# Editing a nanobody against a bacterial histidine kinase

The target is a histidine kinase from Planctomycetota, possibly just one domain of the protein, and the binder is a nanobody.

Target sequence: MNQGVTESRVDIEVLEAEVRQLRQQLLQAQKMVSIGALSSSMTHEFNNILTTVINYAKMGLRHKLPADRDKAFEKILAAGQRATRMTTGMLAFARAKGDHREPLSVARIVEDVLVLAEKDLQMHRVRLETRLEDDVYAEMNAGQIQQVVLNLIVNARQAMSQGGVGGGGNLTVGVRKNVDEGFAEISVRDTGSGIPADALPRIFDPYFTTKKPDENGQGGTGLGLALCRQVVESHRGRVRVESVLGKGTTFTIKLPLVAAPIVHQKAMAGRA

Starting nanobody: EVQLVESGGGLVQAGGSLRLSCVASGIIGDLFGMAWYRQPPGNERDWVATISDSGTSYADSVKGRFTVSRDNAKNTLYLQMNSLEPEDTATYYCWDNEYIIWGQGTLVTVSS

Predicted starting complex, target first:
């Protein structure tokens, strides 16, 4: 009797461990899909940075006046700093692993994602507006929430590209404190094609999608929103969706609020 | 646990009216965006009406006959159905856009 119960619990523990491992593999695969969706715009930006460095290095070598050489070095330094921010952000996003959670500024998490996405939005003629409250904190795994936010931004950009009017639109990304409900809220609003009302209840189902792959062959797998909901719910949060066909979509992530760490409270007050 | 419970369905003559209710329990805060869907016998679930903070919208087949409303104090969504037709016969479900859940449904039968 006890041996049969013990063997059944061991089997359940083995299956649960396998499910956790498969979930981590799926999260990592979706991260690579998200990085892939940005690959064309990031490659283009890196080439522009390298061109800037080469051109101003050539100018610095040809000019004899110190002011001209100083300007060339200033341009090279700025280009190098842009490249470092891009590569550091991408590497941090790609390497983020584990399930560790800590109190973090929600606005800072969103800003880090926007560094990765800004060039892609510009190349697709998407106007970005941000409304990020600085005093909003939540207990979160930074990499997982960054992955959710990036997926929502890429979905929004794709919805504005598939609108059939040559691309473009407005993306509004917001962070606010909802004190009454005790939540931090991240919103991603687009002016894209919208989601038909009949499809709306199913957009979080695994493998459900209404999208075609983009010009890089990325997107359309139907896993991104399902994984986003899974991540947010694992943080004791919720994902709200509002959409009108032909007008656009808003996703709102709700995460339980926490108090700012004492060191971060000082930094936030100094910046206000 | 969050639950949605529909009520108010039944048998009604063509041209008649019914009012459906959907009560949400176990939620935190106010209801935000909710919708009514219906599943006619042997068919797929179709969208009927949506209410959110930005307003209301309706499927073409019910415009002018159905009105969606809500009472946040009672966490209740309503569907007022007027000028009912036999084609309105279906199980009616409410759906919440934040908890991403369905109610169990309430049957409306419109006789000719």
């Amino acid at each position: 009797m006890n041996q049969g119960v013990t063997e059944s619990r061991v089997d359940i523990e083995v299956l649960e461990a396998e499910v956790r491992q498969l979930r981590q593999q799926l999260l990592q695969a979706q991260k690579m899909v998200s990085i892939g969706a940005l690959s064309s715009s990031m490659t283009h930006e890196f080439n522009n940075i390298l061109t800037t460095v080469i051109n101003y290095a050539k100018m610095g070598l040809r000019h004899k006046l110190p002011a001209d050489r100083d300007k060339a070095f200033e341009k090279i330094l700025a280009a190098g700093q842009r490249a470092t921010r891009m590569t550091t952000g991408m590497l941090a996003f790609a390497r983020a692993k584990g399930d560790h959670r800590e109190p973090l500024s929600v606005a800072r998490i969103v800003e880090d994602v926007l560094v990765l996405a800004e060039k892609d939005l510009q190349m697709h003629r998407v106007r970005l507006e941000t409304r990020l409250e600085d005093d909003v904190y939540a207990e979160m795994n930074a990499g997982q929430i960054q992955q959710v936010v990036l997926n929502l931004i890429v979905n929004a950009r794709q919805a504005m590209s598939q609108g059939g009017v040559g691309g473009g639109g407005n993306l509004t990304v917001g962070v606010r404190k909802n004190v009454d409900e005790g939540f931090a809220e991240i919103s991603v609003r687009d002016t894209g094609s919208g989601i038909p009302a009949d499809a709306l209840p199913r957009i979080f189902d695994p493998y459900f999608t209404t999208k075609k792959p983009d010009e890089n062959g990325q997107g359309g797998t139907g896993l991104g929103l399902a994984l986003c909901r899974q991540v947010v719910e694992s943080h004791r949060g919720r994902v709200r969706v509002e959409s009108v066909l032909g007008k656009g979509t808003t996703f709102t992530i709700k995460l339980p609020l926490v108090a700012a760490p004492i060191v971060h409270q000082k930094a936030m007050a100094g910046r206000a | 646990e969050v639950q949605l419970v529909e009520s108010g369905g039944g048998l009604v003559q063509a041209g008649g009216s019914l009012r459906l209710s959907c009560v949400a329990s176990g939620i935190i805060g106010d209801l935000f965006g909710m919708a009514w869907y219906r599943q006619p016998p042997g068919n797929e679930r179709d969208w009927v009406a949506t209410i959110s903070d930005s307003g209301t919208s309706y499927a073409d087949s019910v415009k002018g006959r159905f009105t969606v409303s809500r009472d946040n104090a009672k966490n209740t969504l309503y569907l007022q159905m007027n000028s009912l037709e036999p084609e309105d016969t279906a199980t009616y479900y409410c759906w919440d856009n934040e908890y991403i859940i369905w109610g169990q449904g309430t049957l409306v039968t419109v006789s000719s």

Numbering runs sequentially along each chain rather than by an antibody scheme, so residues numbered up to 112 below belong to the binder and all higher ones to the target. The structures are predicted, and every reported effect comes from a computed assessment of the interface, not a measurement.

The site combines a largely nonpolar patch (A197, L200, P201, F204) with a strand carrying R238, R240, V241 and E242. The binder's framework residues Y37, W47 and W102 and its CDR3 residues W95 and I100 cover the patch. Along the strand, N97 hydrogen bonds to the V241 backbone, E98 forms salt bridges with R238, R240 and K254, and F32 of CDR1 rests on R240.

Each mutant is built on, and compared with, the best design so far, called the reference.

## 1. G29M, F32W, N97E, Y99W

This mutant ranks far lower than the starting design. It has no reliable pose, so its contacts cannot be read. In the reference, N97 hydrogen bonds to V241 and Y99 to R238. Glutamate lacks the amide that lets asparagine donate a hydrogen bond, which may matter, but any of the four edits could be responsible.

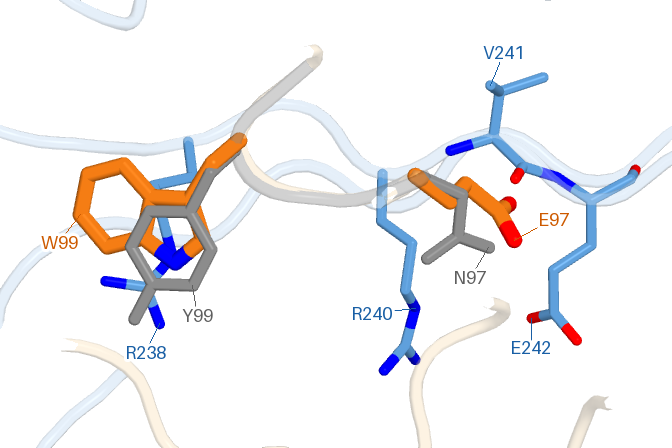
N97E and Y99W laid onto the earlier pose near R238, R240 and V241, with old side chains gray, new ones orange and target residues blue. Only one of the repeated predictions is pictured each time, with dashes for its possible hydrogen bonds; the description keeps to bonds found in a majority of the models.

## 2. N97Q, I100L

The pair ranks higher, and both edits enter the reference. Q97 keeps the backbone-to-backbone hydrogen bond with V241, though not asparagine's other contacts. L100 lies against F204 and R229, as isoleucine did. Elsewhere, S54 gains a hydrogen bond to E242 while Y99 loses its bonds to R229 and R238. Leucine may fit the patch better, but this mixed exchange does not clearly explain the gain.

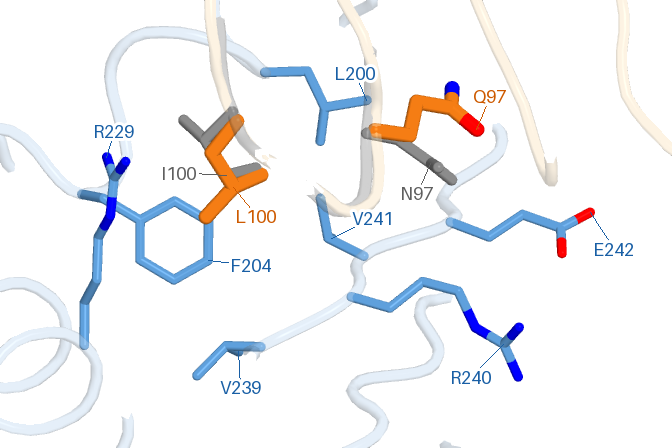
N97Q and I100L with F204, R229 and V241.

## 3. S54Y, Y99F

These edits lower the ranking. In CDR2, the hydrogen bond from S54 to E242 gives way to tyrosine packing against that glutamate, plausibly a poor trade beside a charged group. F99 still leans on R238, but has no hydroxyl to offer it. Either change could account for the drop.

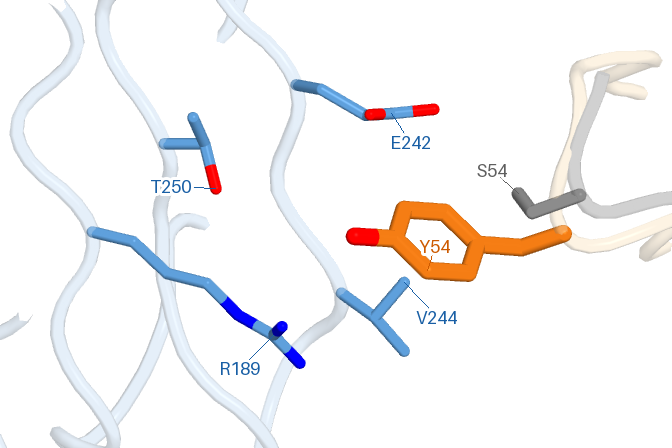
S54Y with R189, E242 and V244.

## 4. W95R, Y99F

The mutant falls far below the reference, and no dependable pose emerges. W95 had covered L200 and P201, and arginine would bring a charge to that nonpolar surface. Since Y99F also appears in the milder loss of mutant 3, W95R is the likelier cause.

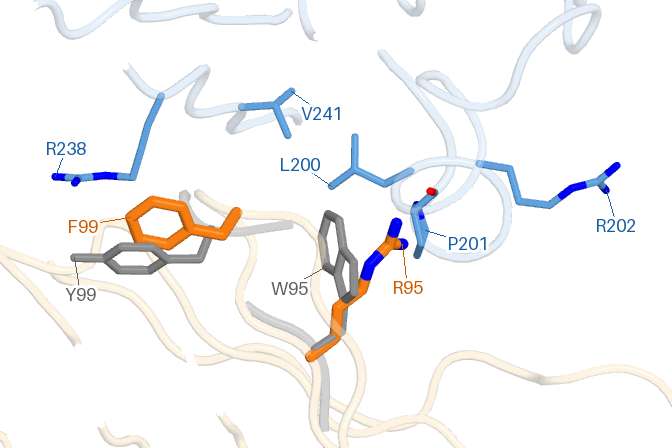
W95R and Y99F laid onto the earlier pose near L200, P201 and R238.

## 5. F32Y, Y99F

This combination ranks lower. Y32 retains phenylalanine's packing on R240 and E242 and adds a hydrogen bond to E242, while F99 stays against R238. The contacts do not account for the loss, and an extra hydrogen bond evidently guarantees nothing. Y99F has now appeared in three lower-ranking mutants, though never alone.

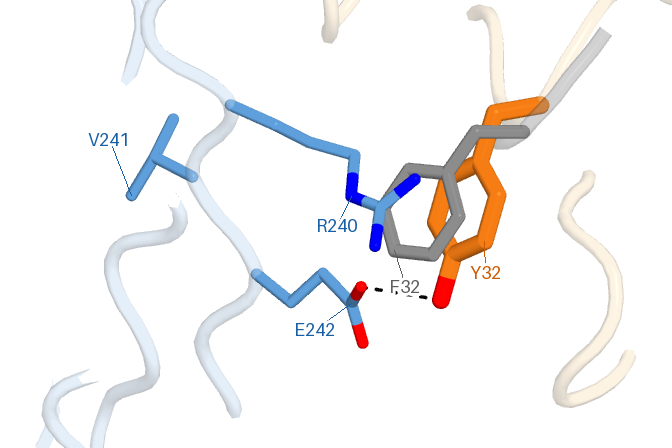
F32Y with R240, V241 and E242.

## 6. F32W, S54N, W95F, Q97V

Together these rank much lower. W32 and N54 preserve their predecessors' contacts, but F95 reaches only P201, letting go of L200. V97 loses the backbone bond to V241 and merely grazes V239 and R240. Its neighbor E98 stops packing against R238 and K254, although Y99 regains a hydrogen bond to R238. CDR3 appears to have loosened from the strand, perhaps because branched, nonpolar valine suits position 97 poorly.

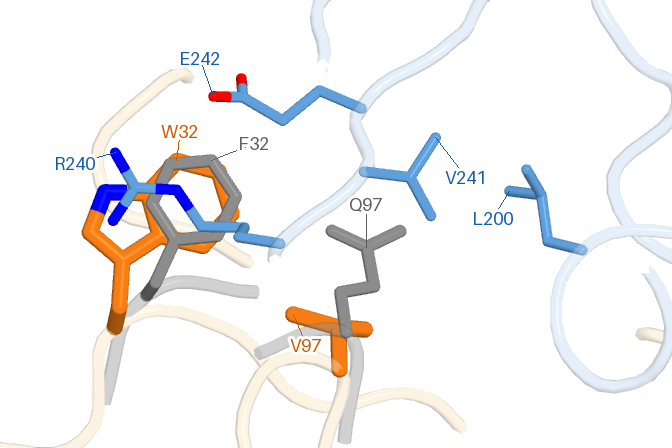
F32W and Q97V with R240, V241 and E242.

## 7. F32V, Q97E

The ranking drops steeply, and the binder cannot be placed with confidence. Valine is much smaller than the ring that covered R240 and E242. Glutamate puts a negative charge beside the binder's own E98, where glutamine had paired its backbone with V241. Both are plausible liabilities.

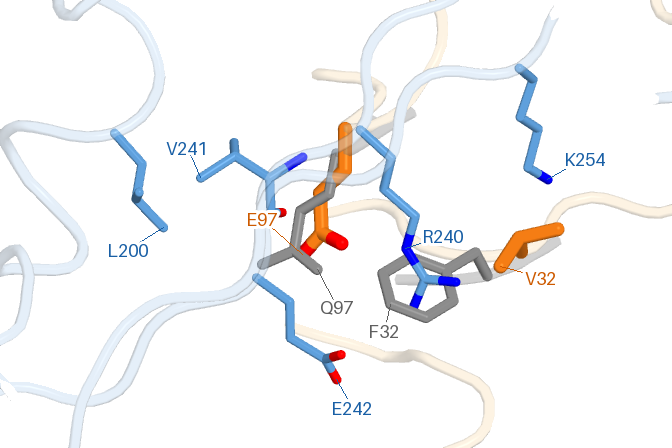
Q97E and F32V with R240, V241 and E242.

## 8. G29R, W95Y

Here the mutant ranks far lower. G29 hardly reached E181, whereas R29 packs against it but also approaches R238, a like charge. Y95 keeps P201 and loses L200. The hydrogen bond from S54 to E242 and the backbone pairing of Q97 with V241 both disappear, suggesting a disturbance well beyond the edited residues.

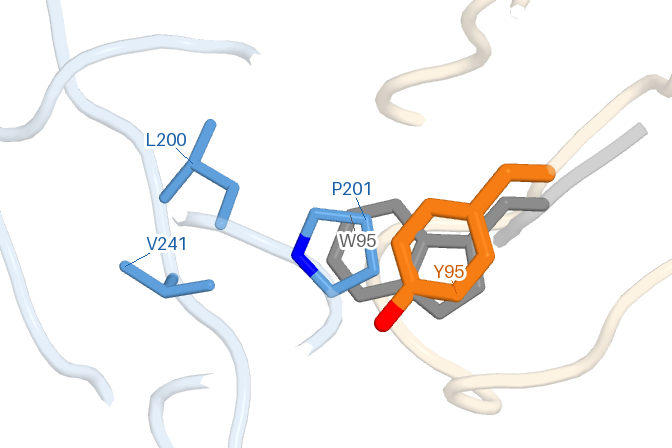
W95Y with L200, P201 and V241.

## 9. I28T, G29P, E98Q, Y99S

This set lands far beneath the reference, with no trustworthy pose. I28 and G29 had only fringe contacts, though proline could restrict the shape of CDR1. E98Q removes the charge behind the salt bridges to R238, R240 and K254, and Y99S removes the ring against R238. Losing the salt bridges is a reasonable suspect, but is not tested separately.

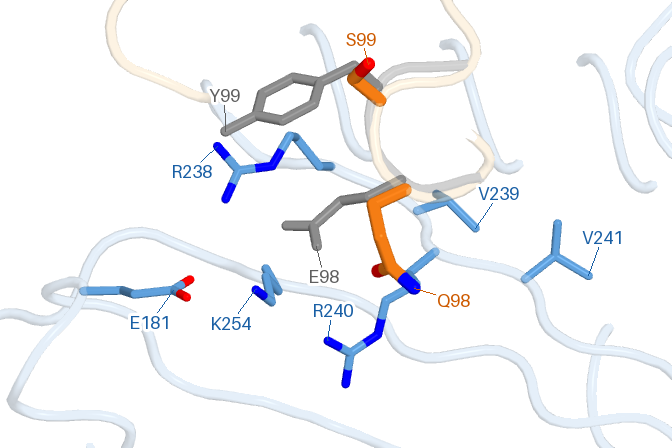
E98Q and Y99S laid onto the earlier pose near R238, R240 and K254.

## 10. F32W, S52N

The mutant ranks higher and becomes the reference, carrying both edits forward. W32 lies on R240 and E242 as phenylalanine did, and its larger ring may cover their long side chains more fully. N52, like serine, only brushes E242. Y99 recovers its hydrogen bond to R238. F32W is also present in mutants 1 and 6, so an edit can be useful or harmless despite appearing in a low-ranking combination.

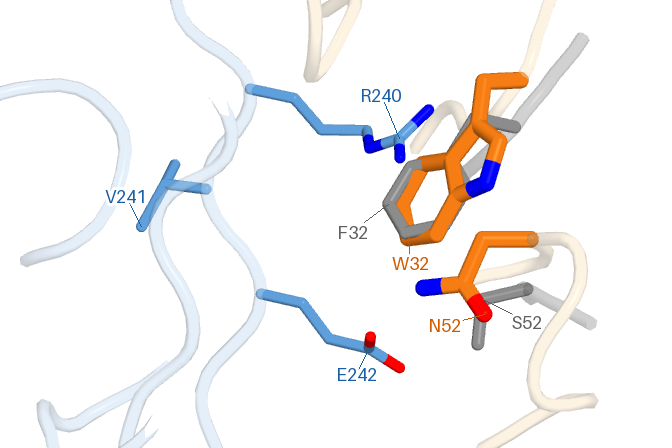
F32W and S52N with R240, V241 and E242.

## 11. D30R, Y99A

The ranking is about level, and the reference stays. D30 was only marginally near E181, while R30 forms a salt bridge with it. A99 keeps the backbone hydrogen bond to R229 but gives up tyrosine's packing and hydrogen bond with R238, and Q97 loses its backbone pairing with V241. Gains and losses may cancel. In this setting, at least, position 99 can do without a ring.

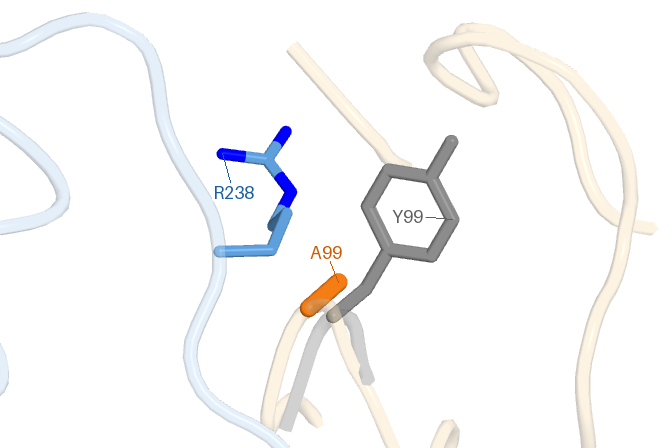
Y99A with R238.

## 12. S54R, W95Q

A far lower ranking follows, without a credible pose. Arginine at 54 might seem a good partner for E242, but it is much bulkier than the serine that bonded there. Glutamine at 95 replaces the ring over L200 and P201 with a polar group. Alongside mutant 4, this suggests that the patch disfavors polar side chains.

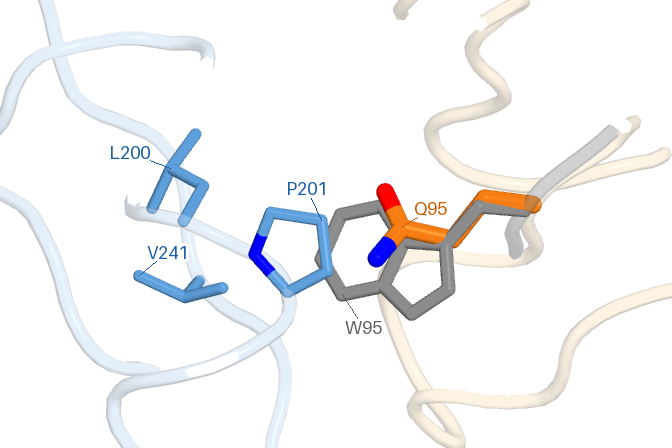
W95Q laid onto the earlier pose near L200, P201 and V241.

## 13. D30W, S54T, W95F, Q97N

This mutant ranks higher, and all four edits pass into the reference. The pose shifts. W30 skims R238, where aspartate had skimmed E181. T54 packs against R176 in place of serine's bond to E242. F95 holds L200 but leaves P201, the reverse of mutant 6. N97, the starting residue restored, keeps both of glutamine's current hydrogen bonds to V241 and adds packing on E242.

The shift also draws W32 away from E242 and onto R238 and V239, with a new backbone hydrogen bond to R240, while Y37 loses its bond to A197 and its contact with P201. Closer seating of W32 on the strand may explain the gain, but no single edit can be credited.

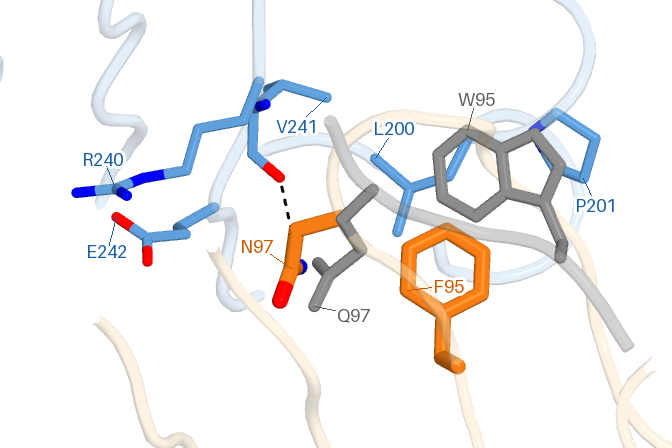
Q97N and W95F with L200, V241 and E242.

## 14. W32N, D53N

The result ranks far lower and lacks a reliable pose. In the reference, W32 hydrogen bonds to E185 and contacts R238, V239, R240, T252, I253 and K254, a surface that asparagine is too small to cover. D53 sits near the like charges E181 and E185, but forms salt bridges with R176 and R240. Neutralizing it removes attraction along with repulsion, so both edits probably cost something.

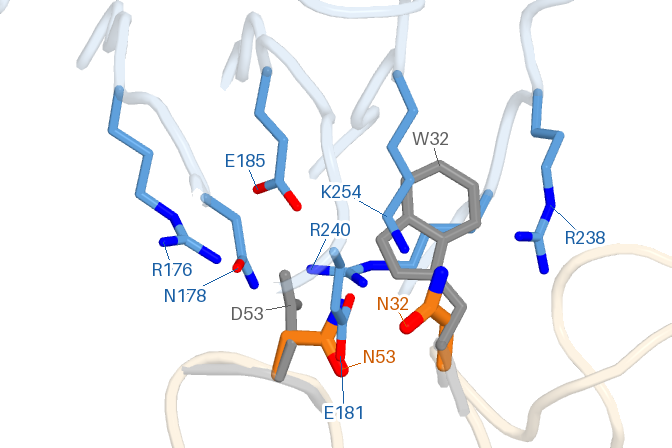
W32N and D53N laid onto the earlier pose near R176, E185 and R240.

## 15. G29Q, T50Y

These two edits rank well below the reference, by a large margin, and the placement becomes uncertain. G29 has no consistent target contact, so any harm there may come through loop shape, since glycine permits unusual backbone angles. T50 packs against E242, where tyrosine may be too large.

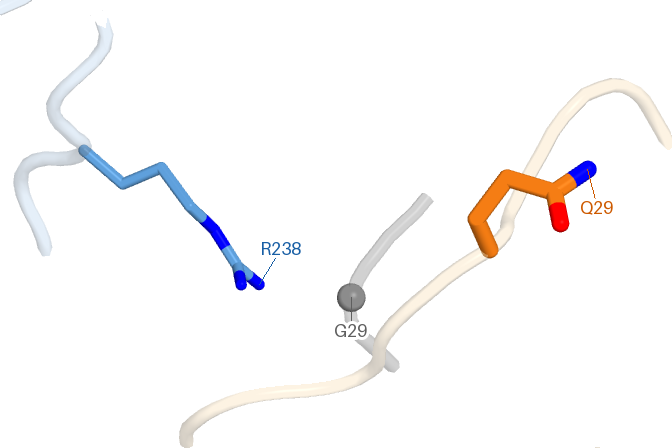
G29Q laid onto the earlier pose near R238.

## 16. G29W, N97E

The mutant ranks far lower, and its pose is unresolved. Tryptophan adds great bulk where glycine had no steady contact. N97 had bonded to V241 and packed on E242, so glutamate would lose the amide donor and sit near a like charge. Every mutant that replaces G29 or puts glutamate at 97 drops sharply, though neither change is ever made alone.

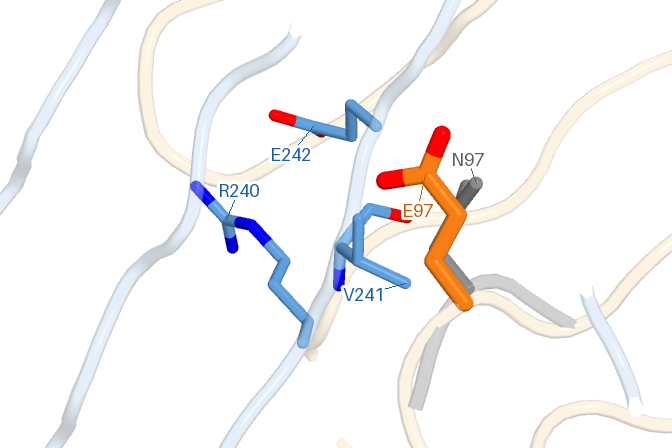
N97E laid onto the earlier pose near R240, V241 and E242.

## The resulting design

The best design overall is mutant 13, which ranks far higher than the start and has a confidently predicted interface. It carries D30W, F32W, S52N, S54T, W95F and I100L, with position 97 back at asparagine.

Final nanobody: EVQLVESGGGLVQAGGSLRLSCVASGIIGWLWGMAWYRQPPGNERDWVATINDTGTSYADSVKGRFTVSRDNAKNTLYLQMNSLEPEDTATYYCFDNEYLIWGQGTLVTVSS

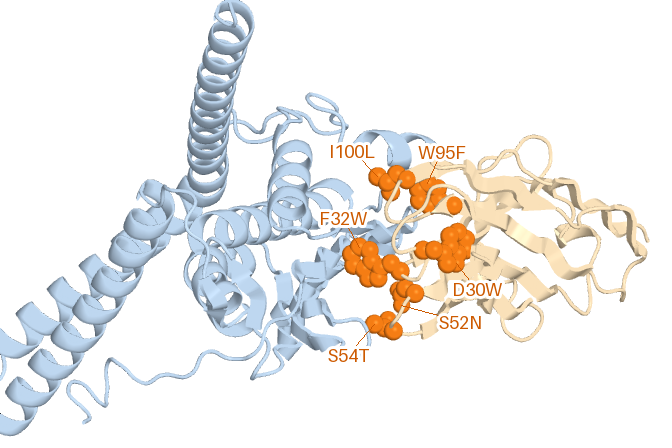
The whole final complex, with the target pale blue, the binder pale orange and side chains that differ from the start as orange spheres.

## What this target wants

Along the target's strand, the predictions favor a large aromatic residue at binder position 32, with tryptophan spanning R238 to R240 and T252 to K254. They favor a neutral amide at 97, asparagine or glutamine, with the backbone paired to V241. Acidic residues at 53 and 98 meet the basic R176, R240 and R238, and modest polar side chains at 50, 52 and 54 fit beside E242 and R176.

On the nonpolar patch, the favored designs have phenylalanine or tryptophan at 95 against L200, and leucine at 100 against L200, I203, F204 and V241. Framework residues Y37, W47 and W102 complete the contact at A197 and V244. Position 30 appears tolerant.

The predictions argue against replacing G29, shrinking residue 32, neutralizing D53 or E98, adding bulk at 50 or 54, placing polar groups at 95, and using glutamate or valine at 97. Because every mutant combines edits, these preferences are inferences, and actual binding remains untested.